# Refining a Minibinder Against CheY

The starting design is a 67-residue minibinder whose two helices, joined by a loop, lie against the chemotaxis protein CheY from Proteus mirabilis. All structures and binding outcomes described here come from computation, not measurement.

Target sequence: MNKALVGKKILIIDDEVVFRTMLTEYFSHEKACVYATDNGSQALLLLEEGLRPDLILCDIRMPVMNGPTFLCHLEQRHWSFPVIAISCTDNMAEIDDMLRFGAQDVFLSP

Starting design: MSEKAKAAIMFPYGMLFLLDRILNVLDYPENGGRPRTEEEEEELRAYRIRSFRRQKEFYERLEEALQ

Folding the sequences together gives this model.
């Protein structure tokens, strides 16, 4: 059990159901407060309604609103939540863009 | 082996990599909350790209072992 996760608010933005479910179950088991959405637009709605996550896990490629566009909206609203980008590919240009748009780190999903 | 079975075996290793990234963000505020210089930003970005490539290499070796 990782005590650093207890009580943390984690916003997961990932359109792949299996991976999103696995993440949600893992972090909930670690006693984090998990909020999961399948696109950036739904995530923005949660933030506008008052959700203030300690961490955002954001997929790069998503329908409706992709990762880079989501990060642009965060910057536009002056929200500085930490973001870890999730990539299912090794497209280094996409990864570099997410880091340049303000993601704090990047993770390759298996 | 099926793709589902491979994913089930690979997911715990993926979670270890992700947890490491998360703990860095949550437990070690970057630079004590101070802005980084351009040089520090470049070094950190390069480090993160190297770390990403190491994740890819690990998954490739693991996938080969599962064949």
């Amino acid at each position: 059990m990782n005590k650093a996760l207890v009580g943390k608010k984690i916003l997961i933005i990932d359109d792949e159901v299996v991976f999103r479910t696995m993440l949600t179950e893992y972090f909930s088991h670690e006693k984090a407060c998990v909020y999961a959405t399948d696109n950036g637009s739904q995530a923005l709605l949660l933030l506008e309604e008052g959700l203030r996550p300690d961490l955002i896990l954001c997929d790069i490629r998503m329908p409706v609103m992709n990762g880079p566009t989501f990060l642009c909206h965060l910057e536009q609203r002056h929200w500085s939540f930490p973001v870890i980008a999730i990539s299912c590919t090794d497209n280094m240009a996409e990864i570099d863009d997410m880091l340049r748009f303000g993601a704090q780190d990047v993770f390759l999903s298996p | 082996m099926s793709e589902k079975a491979k994913a089930a075996i690979m997911f715990p290793y993926g979670m270890l990599f992700l947890l490491d990234r998360i703990l860095n963000v949550l437990d070690y505020p970057e630079n004590g909350g101070r802005p980084r210089t351009e040089e520090e930003e470049e070094e950190l970005r390069a480090y993160r790209i190297r770390s990403f490539r190491r994740q890819k290499e690990f998954y490739e070796r693991l996938e080969e072992a599962l064949q």

On the binder's first helix, F11, M15, L18 and I22 cover a hydrophobic surface that includes target M22, Y26, F27 and L57. On the second, F52 nestles among target M92, I95, V106, F107 and L108, while binder Q55 and Y59 hydrogen-bond to the backbone of target L108. Binder R21 and R48 form salt bridges with target D105, as do binder R45 with target D96 and binder K56 with target D90.

Each step changes the current lead, meaning the best binder so far, and is compared with it.

## Step 1: L19F, F52M, Q55V, Y59F

With L19F, F52M, Q55V and Y59F, the design is predicted to bind far worse, and no reliable pose emerges. Valine and phenylalanine cannot supply the side-chain hydrogen bonds to target L108, and methionine replaces a well-surrounded ring. These losses may all contribute, but cannot be separated. The starting design stays.

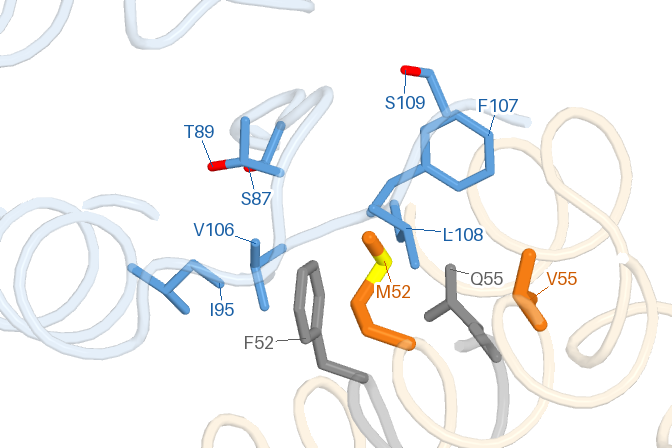
F52M and Q55V, overlaid on the earlier pose near target I95, F107 and L108, with old side chains gray, new ones orange and target residues blue. These views use one predicted model apiece and draw its polar contacts as dashes; the text goes by what most predictions agree on, which may be fewer bonds.

## Step 2: Y59I

Y59I is predicted to bind worse and is dropped. Tyrosine lies along target L108, S109 and P110 and bonds to the L108 backbone, whereas isoleucine only touches L108. Its shorter reach and missing hydroxyl probably explain the decline.

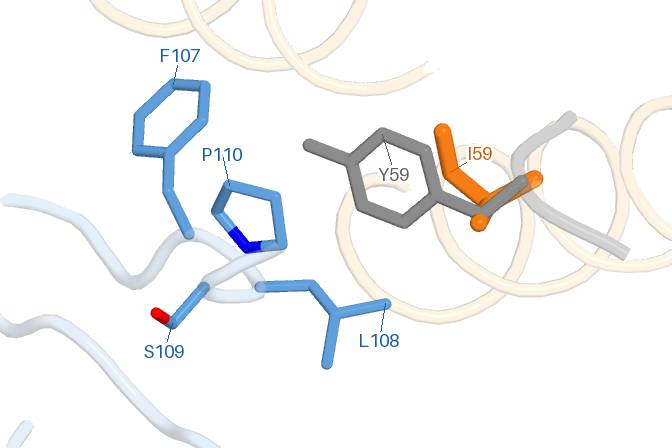
Y59I beside target L108, S109 and P110.

## Step 3: F52L

F52L leaves predicted binding about the same, so F52 stays. Leucine gives up target S87, D90 and M92 but holds I95, V106, F107 and L108, suggesting that covering this hydrophobic center is enough.

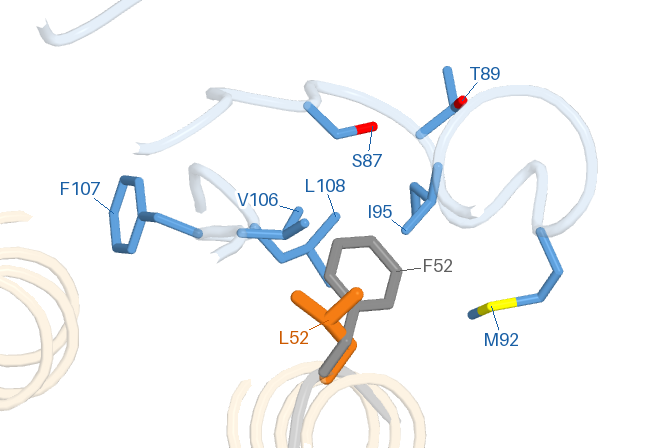
F52L among target M92, I95, V106 and L108.

## Step 4: L18G, R21L, L26D, K56D

The combination L18G, R21L, L26D and K56D is predicted to bind far worse and is discarded. Its placement is uncertain, but the old contacts suggest causes. Glycine removes the side chain that meets target L57 and F107, and K56D turns attraction to target D90 into likely repulsion.

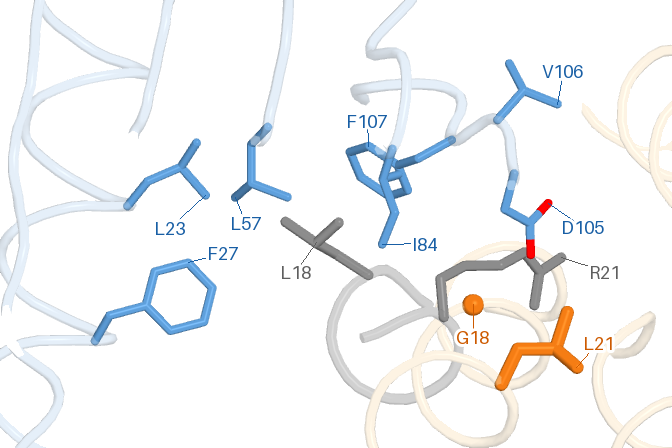
L18G and R21L, overlaid on the earlier pose near target L57, D105 and F107.

## Step 5: R34P

R34P is predicted to bind better and becomes the current lead. Neither residue at this loop position makes lasting contact with CheY. Elsewhere, binder R21 gains contact with target F107 and a hydrogen bond to the target V106 backbone, and the backbone of binder Y28 bonds to target Q104. Proline may help indirectly by stiffening the loop.

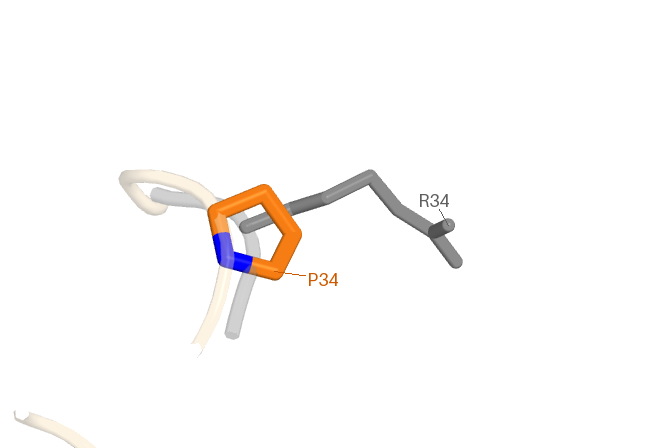
R34P, with no target residue near enough to show.

## Step 6: F11M

With F11M, predicted binding is essentially unchanged, and the change is not kept. Methionine touches target F19 and M22, as phenylalanine does, and also reaches P110. Either hydrophobic side chain appears to serve.

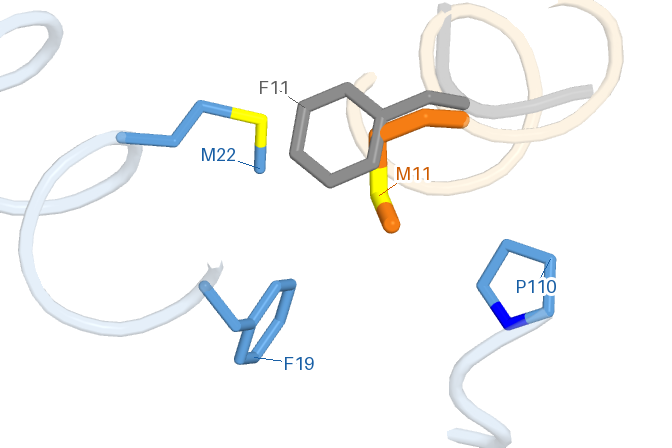
F11M beside target F19, M22 and P110.

## Step 7: L26I, N31Q, R48Y, Q55V

Together, L26I, N31Q, R48Y and Q55V give a design predicted to bind far worse, which is set aside. There is no dependable pose to inspect. Plausible costs include the salt bridge from binder R48 to target D105 and the hydrogen bond from binder Q55 to target L108.

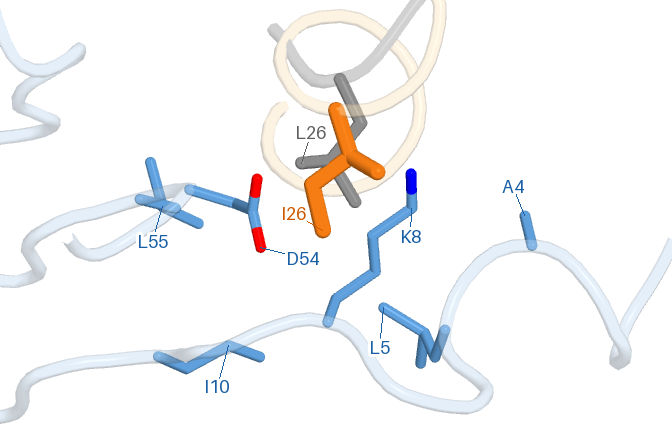
L26I near target L5, K8, D54 and L55.

## Step 8: M15F, F17Y, L19F, E30L

The variant carrying M15F, F17Y, L19F and E30L is predicted to bind worse, so the current lead stands. Binder F15 trades target Y26 for M22, binder F19 adds target L5, and the other changed positions keep their partners. Binder R21 loses its hold on target D105 and V106, perhaps because the new rings shift the helix.

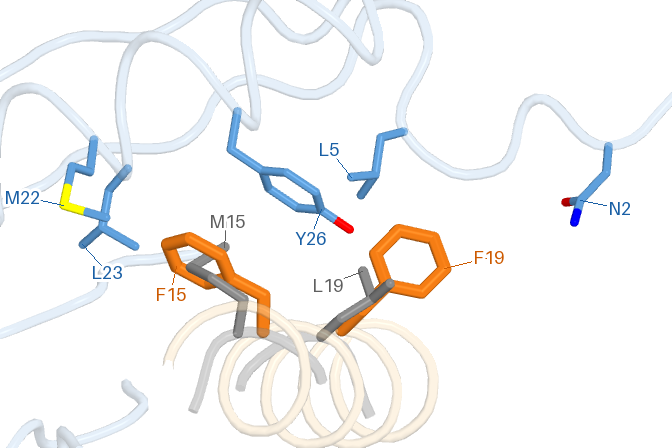
L19F and M15F facing target L5, M22, L23 and Y26.

## Step 9: L19F, L23R, R48H, I49K

L19F, L23R, R48H and I49K make little net difference to predicted binding and are not carried forward. Histidine still bonds to the backbone of target Q104 and replaces the salt bridge to target D105 with a hydrogen bond. Lysine adds a salt bridge to target D96, while the binder loop loses its bonds to target Q104. Gains and losses may cancel.

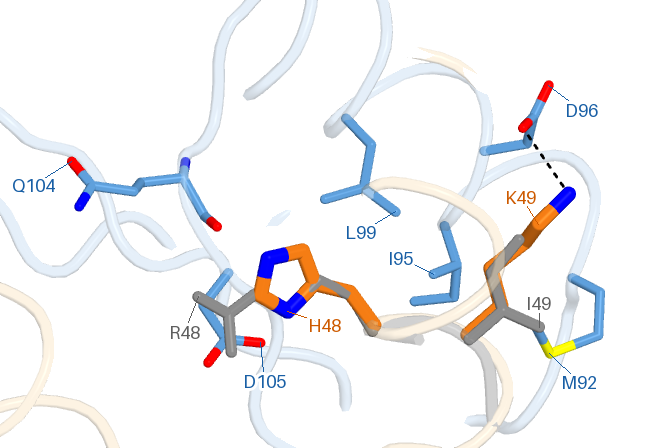
R48H and I49K near target D96, L99, Q104 and D105.

## Step 10: R21Y

R21Y alone is predicted to bind far worse and is rejected. Tyrosine still touches target D105 and F107 but lacks arginine's hydrogen bond to the V106 backbone. The binder loop also loses contacts with target Q104 and S80, hinting that a broad, rigid ring disturbs the surrounding fit.

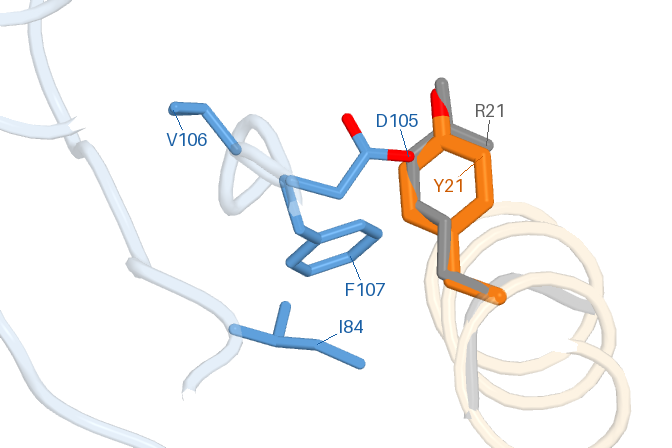
R21Y beside target I84, D105, V106 and F107.

## Step 11: Q55W

After Q55W, the design is predicted to bind worse, so glutamine remains. Glutamine rests on target F107 and L108 and bonds to the L108 backbone, while tryptophan merely grazes L108. The large indole seems unable to take up the slim amide's position.

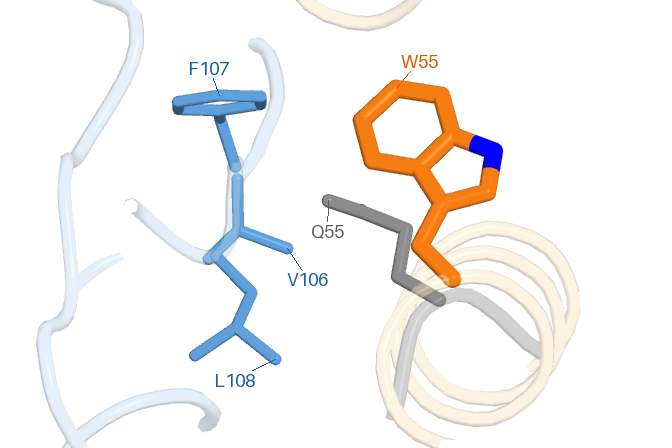
Q55W near target V106, F107 and L108.

## Step 12: L23W

L23W is predicted to bind about as well as the current lead, which is retained. Both side chains touch only target N2, so the extra bulk finds no new partner. The binder loop's hydrogen bonds to target Q104 disappear without evident cost.

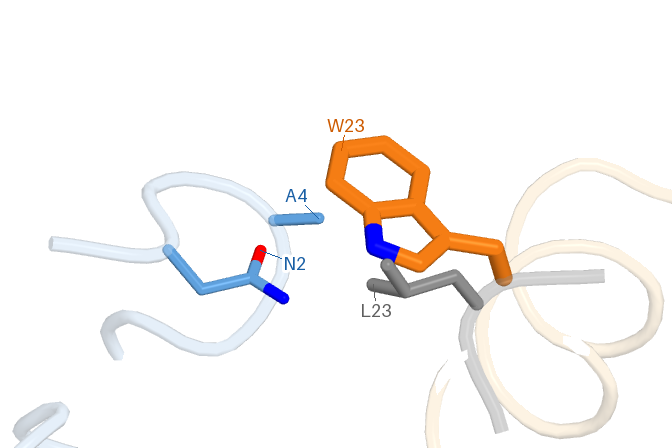
L23W beside target N2 and A4.

## Step 13: L44N

With L44N, the design is predicted to bind better and takes over as the current lead. Neither side chain at this second-helix position steadily touches CheY, and the contacts do not explain the gain.

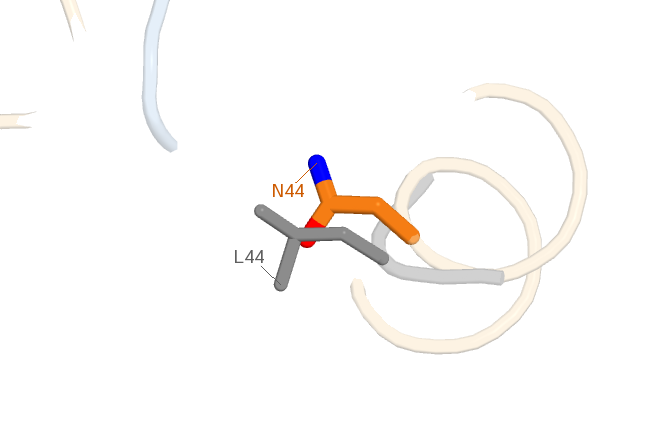
L44N, with no target residue within drawing range.

## Step 14: R21L

Predicted binding holds level with R21L, which is not adopted. Leucine forfeits the salt bridge to target D105 and the hydrogen bond to V106, but lies against I84, D105 and F107. Binder Q55 now bonds to the target V106 backbone, possibly compensating. Since charge is dispensable here, shape is the likelier problem with tyrosine in step 10.

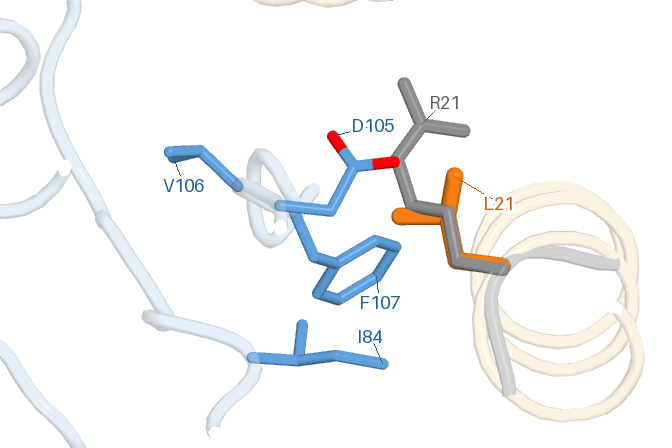
R21L among target I84, D105, V106 and F107.

## Step 15: E30Q

E30Q has no clear effect on predicted binding, so E30 stays. Both residues touch target Q104 and hydrogen-bond to it through their own backbone, an interaction that needs no side-chain charge.

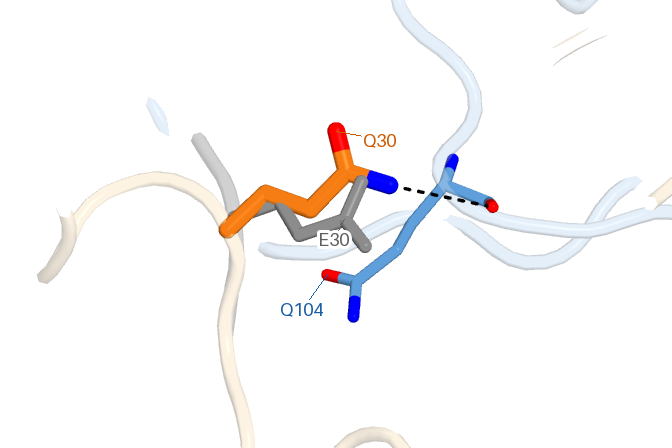
E30Q beside target Q104.

## Step 16: L18W, L26Y, F52H, Y59G

Combining L18W, L26Y, F52H and Y59G yields a design predicted to bind far worse. It cannot be placed with confidence and is dropped. Glycine removes the tyrosine favored in step 2, histidine brings polarity toward target I95 and V106, and the larger rings may crowd the first helix. No one change can be singled out.

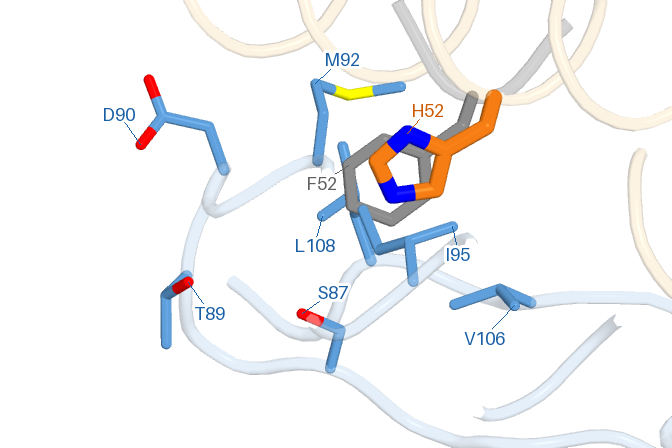
F52H near target M92, I95, V106 and L108.

## Step 17: R21K, V25T, Y47K, R53L

The design with R21K, V25T, Y47K and R53L is predicted to bind better and becomes the current lead. Binder K21 preserves arginine's salt bridge to target D105 and bond to the V106 backbone, and also presses against V106. Threonine keeps target L55 and Q104 but leaves P82 and I84. Binder L53 settles on target M92, which arginine only brushes, while binder K47 makes no lasting contact. Closer hydrophobic packing may help, but the credit belongs to the set.

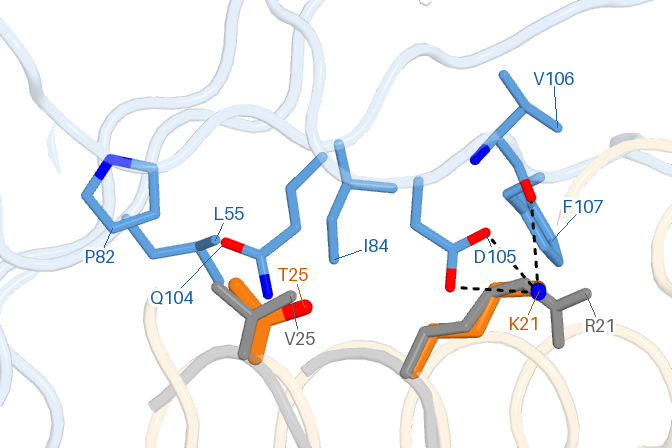
R21K and V25T near target L55, Q104, D105 and V106.

## Step 18: L26Q

L26Q is predicted to bind far worse and is discarded. Leucine lies against target K8 and D54, whereas glutamine finds no steady partner. Nearby, binder I22, L23 and T25 lose target L57, L5 and L55, respectively. Leucine may seat this end of the helix by covering the nonpolar stem of the target lysine.

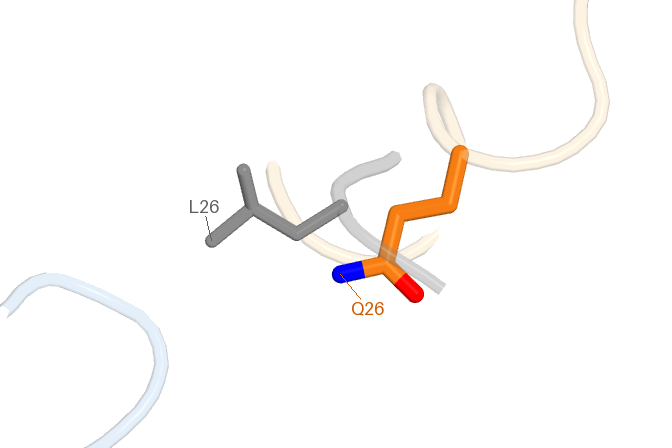
L26Q, with the old binder overlaid on the new pose and no target residue near enough to show.

## Step 19: F11Y, L26Y, E30P, R48W

With F11Y, L26Y, E30P and R48W, the design is predicted to bind far worse, and the current lead stands. Without a trustworthy pose, the causes remain tentative. Tryptophan cannot form a salt bridge with target D105, proline may distort the loop beside target Q104, and the sensitive binder L26 is replaced.

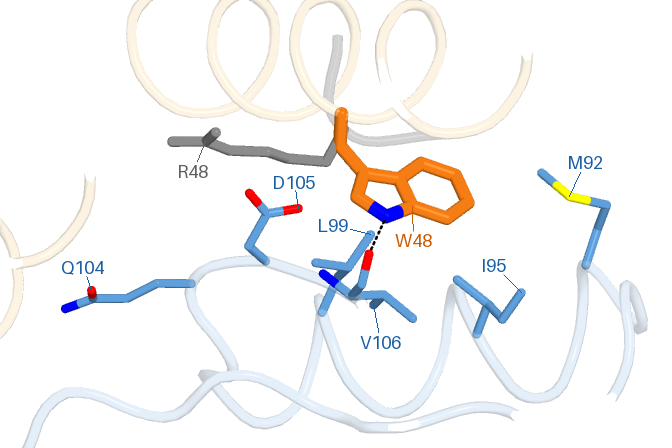
R48W near target L99, Q104 and D105.

## The final design and what CheY favors

The best design is that of step 17, which carries R21K, V25T, R34P, L44N, Y47K and R53L. It is predicted to bind far better than the start, with a confidently modelled interface.

Final design: MSEKAKAAIMFPYGMLFLLDKILNTLDYPENGGPPRTEEEEEENRAKRIRSFLRQKEFYERLEEALQ

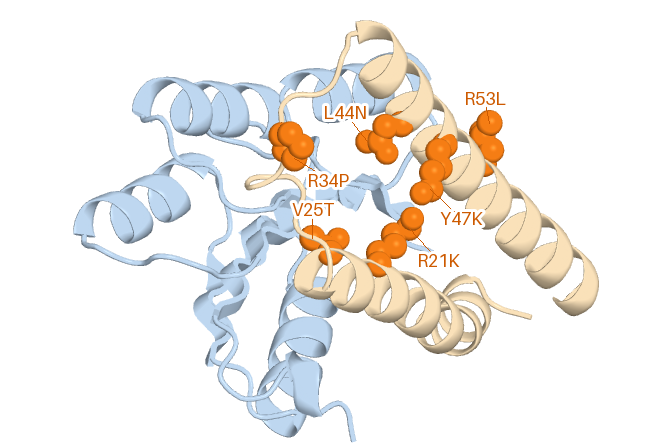
The final complex, with CheY pale blue, the binder pale orange and side chains that differ from the start as orange spheres.

The predictions favor hydrophobic packing bordered by well-placed polar groups. On the binder's first helix, F11, M15, L18 and I22 supply the nonpolar face, with leucine preferred at 26. Position 21 accepts lysine, arginine or leucine beside target D105 and F107. On the second helix, position 52 suits phenylalanine or leucine, Q55 and Y59 offer hydrogen bonds to the target L108 backbone, and binder R45, R48 and K56 complement the target's aspartates. Away from the interface, binder P34 and N44 are each favored.

The predictions argue against tyrosine at binder position 21, glutamine at 26, tryptophan at 55 and isoleucine at 59. They also counsel caution in replacing several of these interface residues at once.